Substitutions in a nanobody against HycA

The target is the formate hydrogenlyase regulatory protein HycA from Shigella flexneri.

Target sequence: MTIWEISEKADYIAQRHRRLQDQWHIYCNSLVQGITLSKARLHHAMSCAPDKELCFVLFEHFRIYVTLADGFNSHTIEYYVETKDGEDKQRIAQAQLSIDGMIDGKVNIRDREQVLEHYLEKIAGVYDSLYTAIENNVPVNLSQLVKGQSPAA

Starting nanobody, numbered sequentially along the chain: QLQLVESGGGLVQAGGSMRLSCAASGSSKTDRLGWHRQAPGKQRELVAAIWGEYTAHDDSVKGRFTISRDNTKNTVYLQMNSLKVEDTAVYYCARQDPETGEWGYWGQGTQVTVSS

The predicted pose of the binder on its target:
Amino acid sequence: MTIWEISEKADYIAQRHRRLQDQWHIYCNSLVQGITLSKARLHHAMSCAPDKELCFVLFEHFRIYVTLADGFNSHTIEYYVETKDGEDKQRIAQAQLSIDGMIDGKVNIRDREQVLEHYLEKIAGVYDSLYTAIENNVPVNLSQLVKGQSPAA
Amino acid sequence: QLQLVESGGGLVQAGGSMRLSCAASGSSKTDRLGWHRQAPGKQRELVAAIWGEYTAHDDSVKGRFTISRDNTKNTVYLQMNSLKVEDTAVYYCARQDPETGEWGYWGQGTQVTVSS
């Protein structure tokens, strides 16, 4: 393998990495804008830097984390919840980010309304669990949120 | 202690331009600050927000209004171009609480009146 063949491969790898990171940043920006501009009250507070990991605070006690999964060239977006009592994040959902800027093959990352709707679908179980616990006057238990249960997801 | 003071409002003809200023003494670069407006008989609505190097603009003003910040002066601006009669409102500057997501620290507001 010549130095020039190595160089061509290195350029391809670098370009692909930058493109994936660019798609991730566009998604993050769209999601943050969608949450910020939503006329519906979502009670999401922003507490983390958007260029690494998105972190939203709910009701002063819960945190939602949105991150690109670990590993070089990972296309998996992961959604986590953490309670004040939890030491580790618990994954509650996933999505796939294509290099062409689509989430789960159907949501354009540049469409902040679609990105917001998709995000809310992924985390809806958090609102459902909190609502149910409060309505029934029982302690909140987010550990019952199913992570990765759908074989088709 | 965060204090937000709006200025720059007034009367302007439709199609004109105006720049609002929000003196944000006590703010930090990471504070999420926003311009809101309240037209007569309507609810207060977020028009644009800025945090760090990022901005967001409501669809009703996208392409016409631009939020910006001068960190050396602790001042947030709203540049309003191609003004419409529908933009007539009291404009408020506020900070979003990082724990609750609620907008607060409202100033007294500045009136913008767009005449036809």

All structures and binding effects described here are computed predictions, not experimental measurements.

Trial 1. With the starting nanobody as the reference, what does R32→H + H57→Y do? Result: Predicted affinity falls, and the reference stays. In CDR1, R32 hydrogen-bonds to target T36 and lies against target M46, whereas H32 bonds to the backbone of target S47. In CDR2, Y57 lacks the backbone hydrogen bond that H57 makes with target R112. The pose also shifts, so neither substitution can be blamed alone.

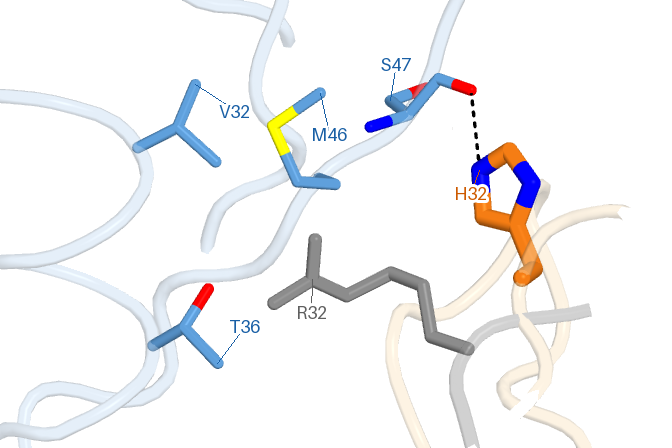
Binder R32→H near target T36, M46 and S47, with the old side chain gray, the new one orange and target residues blue. Only one of the repeated predictions is pictured each time, with dashes for its possible hydrogen bonds; some don't hold up in repeat predictions, and the text doesn't count them.

Trial 2. How does R32→M + W51→L + H57→Y fare? Result: It is predicted to bind better and becomes the reference. M32 replaces the hydrogen bond to target T36 with nonpolar contact and still meets target M46. In CDR2, L51 touches target M46 instead of V32, while binder Y54 leaves target P50 for C28, N29 and V32. Trial 1 also contains H57→Y, so positions 32 and 51 together account for the difference between these variants.

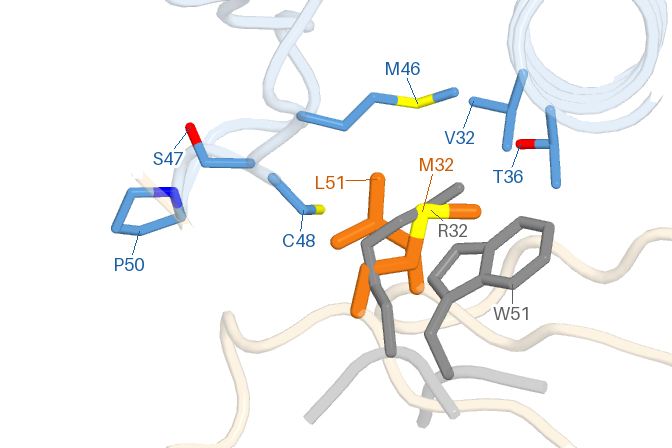
Binder R32→M + W51→L near target V32, T36 and M46.

Trial 3. What follows from L51→H + Y54→L + A56→N? Result: A large predicted loss leaves the reference in place. The variant has no reliable placement, so its contacts cannot be read. In the reference, these CDR2 residues cover a largely nonpolar target surface including V32, L37 and M46, which may suit neither added polarity nor removal of the tyrosine ring.

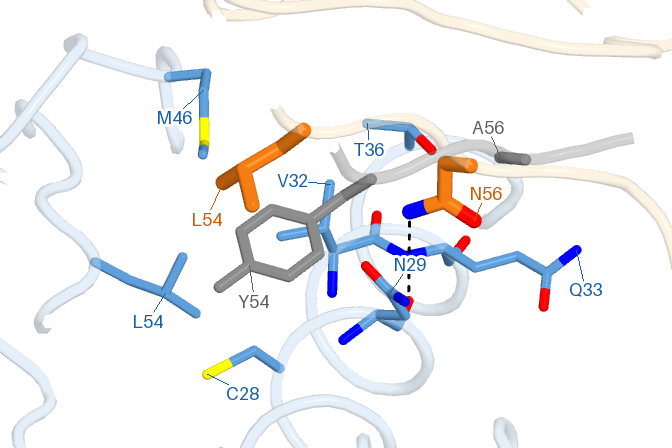
Binder A56→N + Y54→L with target C28, N29, V32, Q33 and T36.

Trial 4. What is the effect of T30→F + Y54→T + Q96→F? Result: Predicted affinity falls sharply, and nothing is kept. The nanobody adopts another pose, in which F30 occupies target C28, V32 and L54, previously covered by binder Y54. T54 meets target N29 and Q33, and F96 in CDR3 loses the glutamine's hydrogen bond to the target M46 backbone. The new hydrophobic contacts apparently do not compensate for those displaced.

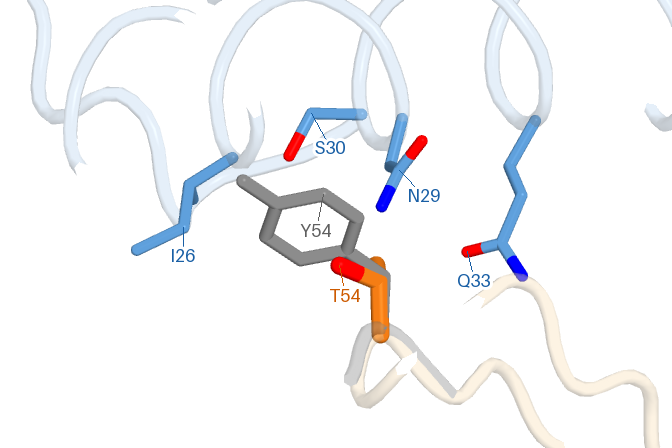
Binder Y54→T near target N29 and Q33, with the old binder superimposed on the new pose.

Trial 5. How does T30→K + E99→D + G104→A compare with the reference? Result: It is less likely to bind, by the model, and is dropped. K30 reaches target A49, D99 preserves the salt bridge to target K84, and position 104 makes no lasting contact either way. Elsewhere, binder T55 and Q96 lose their hydrogen bonds to target N29 and M46, respectively, which may contribute.

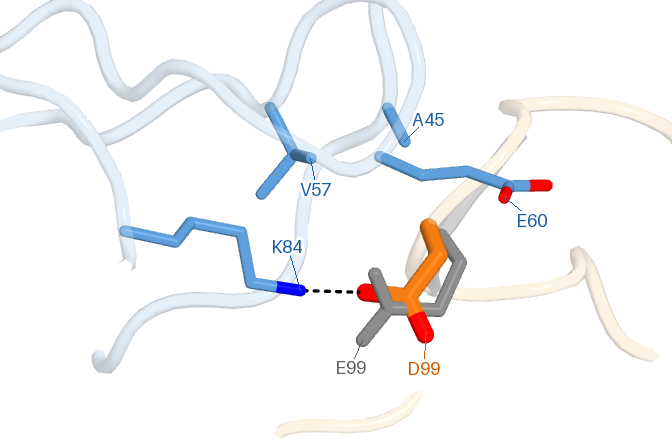
Binder E99→D beside target E60 and K84.

Trial 6. What happens with Y57→H + E99→N? Result: Predicted affinity is about the same, so the reference stands. Either residue at binder position 57 only grazes target L37. N99 gives up the salt bridge to target K84 and most contact with E60, while binder T30 gains contact with target C48, A49 and P50. The bridge may be dispensable, or its loss offset.

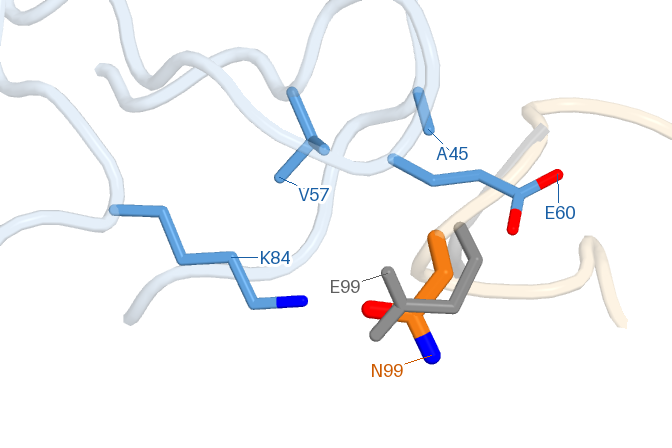
Binder E99→N with target A45, V57, E60 and K84.

Trial 7. Does M32→L + E99→V alter the prediction? Result: There is no clear predicted gain or loss, and neither substitution is kept. L32 holds target M46 but not T36. V99 still rests against target E60 but cannot pair with K84, again suggesting that binder position 99 does not need a charge.

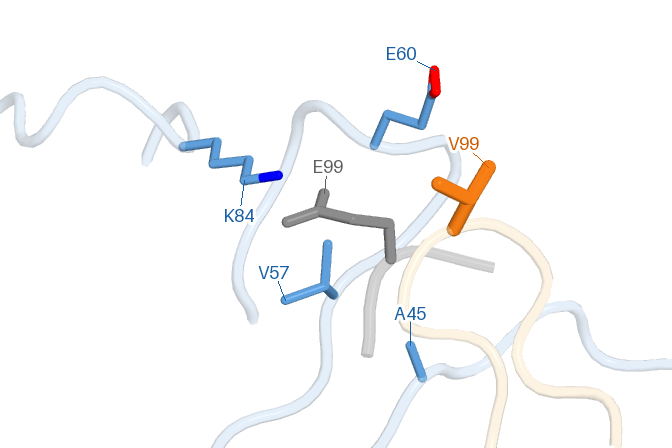
Binder E99→V near target E60 and K84.

Trial 8. Where does T55→Q + Q96→V rank? Result: It is predicted to bind far worse than the reference and is set aside. Q55 retains the backbone hydrogen bond with target Q33 but not the one with N29. V96, short and nonpolar, cannot reproduce the glutamine's bond to the target M46 backbone. That is a plausible cost, though binder E102 also loses its salt bridge to target R41.

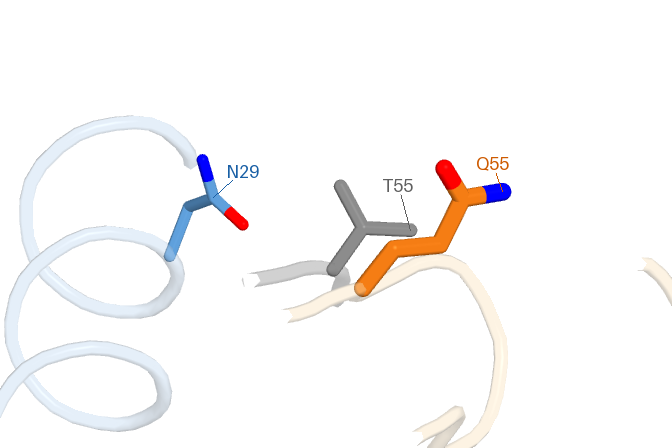
Binder T55→Q beside target N29.

Trial 9. What does L51→W + E99→N do? Result: Predicted affinity rises, making this the reference. Where L51 meets only target M46, the restored tryptophan spans V32, M46, P50 and F56 and hydrogen-bonds to the C48 backbone. N99 exchanges the salt bridge to target K84 for a hydrogen bond. A broad indole ring suits this nonpolar patch and probably drives the gain, although it is not tested alone.

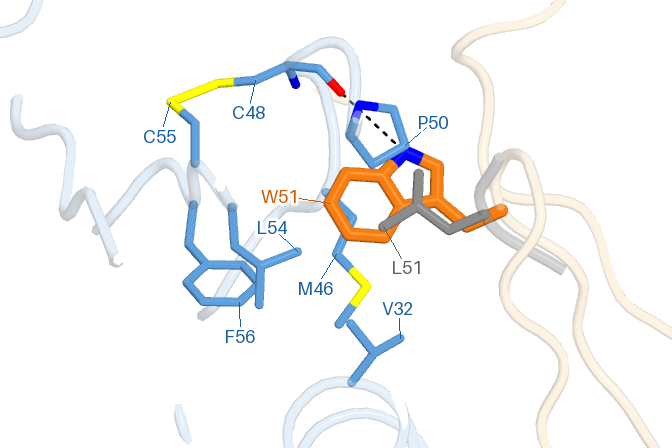
Binder L51→W among target V32, M46, C48, P50 and F56.

Trial 10. How does the model treat E53→Q + P98→F? Result: The pair brings a predicted loss and is not retained. Q53 only brushes target P50 and D51, and F98 keeps the backbone hydrogen bond with target S47 while adding contact there. However, binder T30 and T100 lose touch with target A49 and E60, and binder W51 loses its hydrogen bond. Replacing the rigid proline may unsettle neighboring contacts.

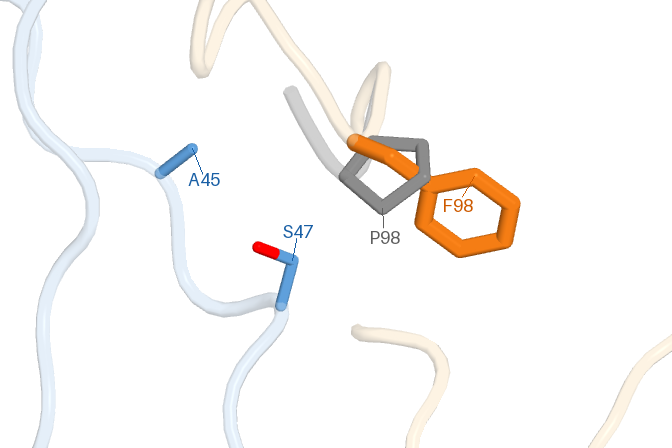
Binder P98→F beside target A45 and S47.

Trial 11. What comes of Y54→A + Q96→M + G101→I? Result: The variant is far less likely to bind, by the model, and is discarded. Its pose is too uncertain to interpret. Alanine removes a ring that covers target C28, N29, V32, P50 and L54, methionine lacks the amide that bonds to target M46, and isoleucine adds bulk near target H44 and A45. Any of these could matter.

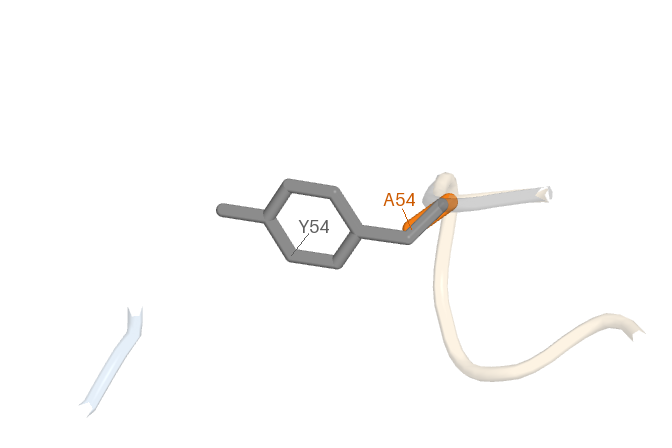
Binder Y54→A, with the old binder superimposed on the new pose.

Trial 12. How does T30→K + W51→F fare? Result: Predicted affinity falls, and the reference holds. K30 loses the threonine's contact with target A49. F51 meets target M46 and A49 but leaves V32, P50 and F56, and its ring cannot donate a hydrogen bond. Phenylalanine seems to fill this patch less fully than tryptophan, though the lysine may share responsibility.

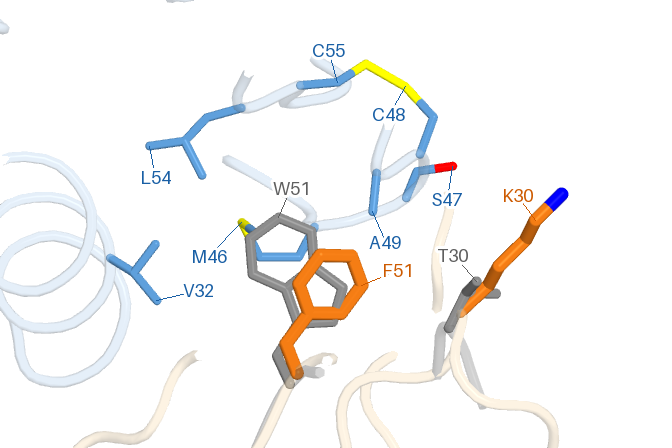
Binder W51→F + T30→K near target V32, M46, S47, C48 and A49.

Trial 13. What is the effect of M32→I + Y57→H? Result: This pair is predicted to bind worse and is dropped. I32 keeps target M46 but loses T36, and H57 stays at the fringe of target L37. Leucine loses the same T36 contact in trial 7 without evident cost, so isoleucine's branching may matter, as may like charges meeting: binder D59 approaches target E113, and binder K62 approaches target R112.

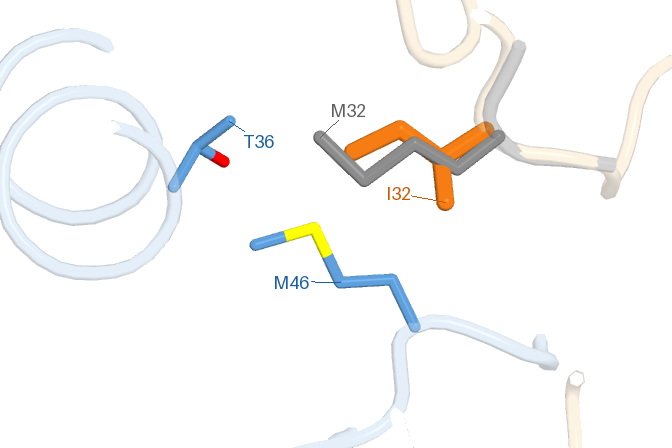
Binder M32→I with target T36 and M46.

Trial 14. What is the effect of M32→H + Y57→H? Result: A predicted gain makes this the reference. H32 lies against both target T36 and M46, as methionine does, H57 still only skims target L37, and binder Q96 adds a hydrogen bond to the target H44 backbone. Only position 32 differs from trial 13, so histidine is favored over isoleucine here, perhaps because its flat ring fits better. In trial 1, H32 has different companions and sits differently.

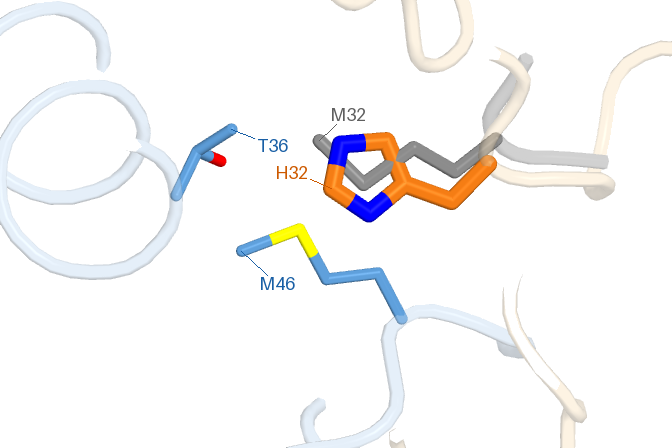
Binder M32→H with target T36 and M46.

Trial 15. What happens with W51→E + Q96→Y? Result: Predicted affinity falls steeply, leaving the reference unchanged. No dependable pose emerges. Glutamate puts a charge in place of the ring that covers nonpolar target V32, M46, P50 and F56, and tyrosine replaces the amide that bonds to the target backbone at H44 and M46. Both are plausible costs.

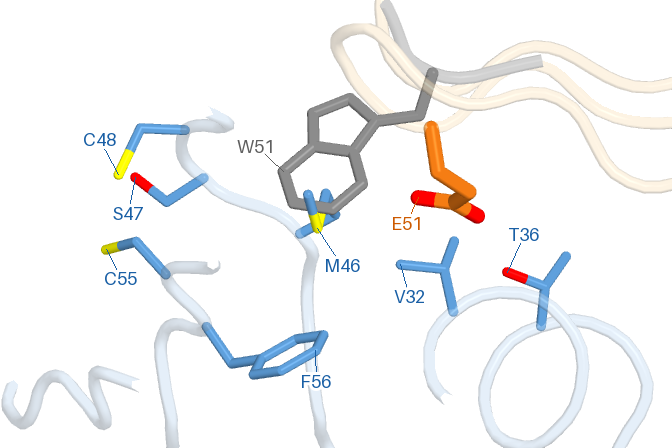
Binder W51→E with target V32, M46, C48 and F56.

Trial 16. Where does T30→I + D58→Y rank? Result: It is predicted to bind far worse and is not kept. The model cannot settle on a placement. In the reference, T30 touches target C48 and A49, and D58 has only glancing contact with target L37. These modest contacts do not explain so large a loss.

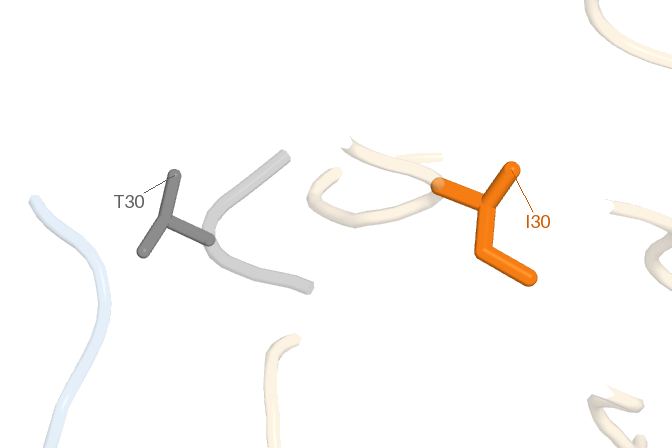
Binder T30→I, with the old binder overlaid on the new pose.

Trial 17. What follows from G52→L + A56→L + P98→Q? Result: The predicted loss is large, and the reference remains. L52 presses against target P50, L56 meets the same target Q33, T36 and L37 as alanine, and Q98 keeps the backbone bond with target S47. Meanwhile binder W51 loses target P50 and its bond to C48, and binder L46 loses target T36. Extra bulk in CDR2 may displace these neighbors.

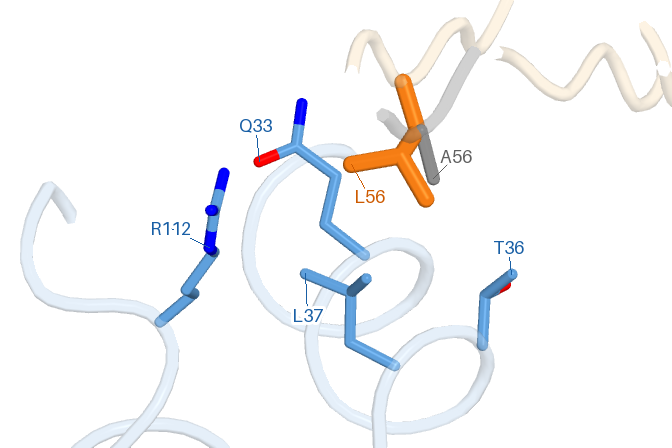
Binder A56→L near target Q33, T36, L37 and R112.

Trial 18. How does T30→N + G52→V compare with the reference? Result: Predicted affinity is essentially unchanged, and the pair is not adopted. N30 loosens contact with target C48 and A49, while V52 picks up A49. Binder W51 again loses target P50 and its bond to C48, so neither seems indispensable. New contacts, including a hydrogen bond from binder E53 to target H25, may compensate.

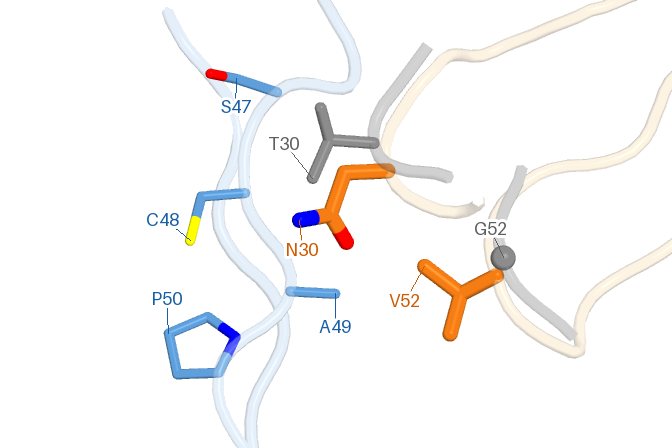
Binder T30→N + G52→V beside target S47, C48, A49 and P50.

The best design overall comes from trial 14 and is predicted to bind far better than the start, with a confidently modelled interface. Because binder W51 and H57 are restored along the way, its net change is R32→H + E99→N.

Final sequence: QLQLVESGGGLVQAGGSMRLSCAASGSSKTDHLGWHRQAPGKQRELVAAIWGEYTAHDDSVKGRFTISRDNTKNTVYLQMNSLKVEDTAVYYCARQDPNTGEWGYWGQGTQVTVSS

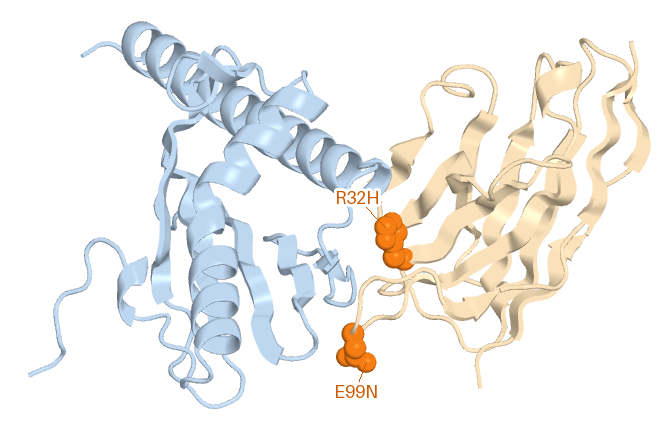
The final complex, with the target pale blue, the binder pale orange and the side chains that differ from the start as orange spheres.

Against HycA, the predictions favor large aromatic residues in CDR2: W51 over target V32, M46, P50 and F56, and Y54 against the target helix at C28, N29 and V32. Beside them, they favor a small A56 facing target Q33, T36 and L37, and H32 spanning target T36 and M46. Polar contacts surround this center. Binder Q96 offers an amide to the target backbone at H44 and M46, while binder T55, P98 and N99 make backbone hydrogen bonds with target Q33, S47 and E60, respectively. Acidic binder D59 and E102 pair with target R112 and R41, but position 99 appears not to need a charge.

The predictions disfavor replacing binder Y54 or Q96, enlarging A56, putting histidine or glutamate at position 51, and putting lysine or a bulky hydrophobic residue at position 30. Each of these is tested only alongside other substitutions, so the cautions are inferences from recurring patterns.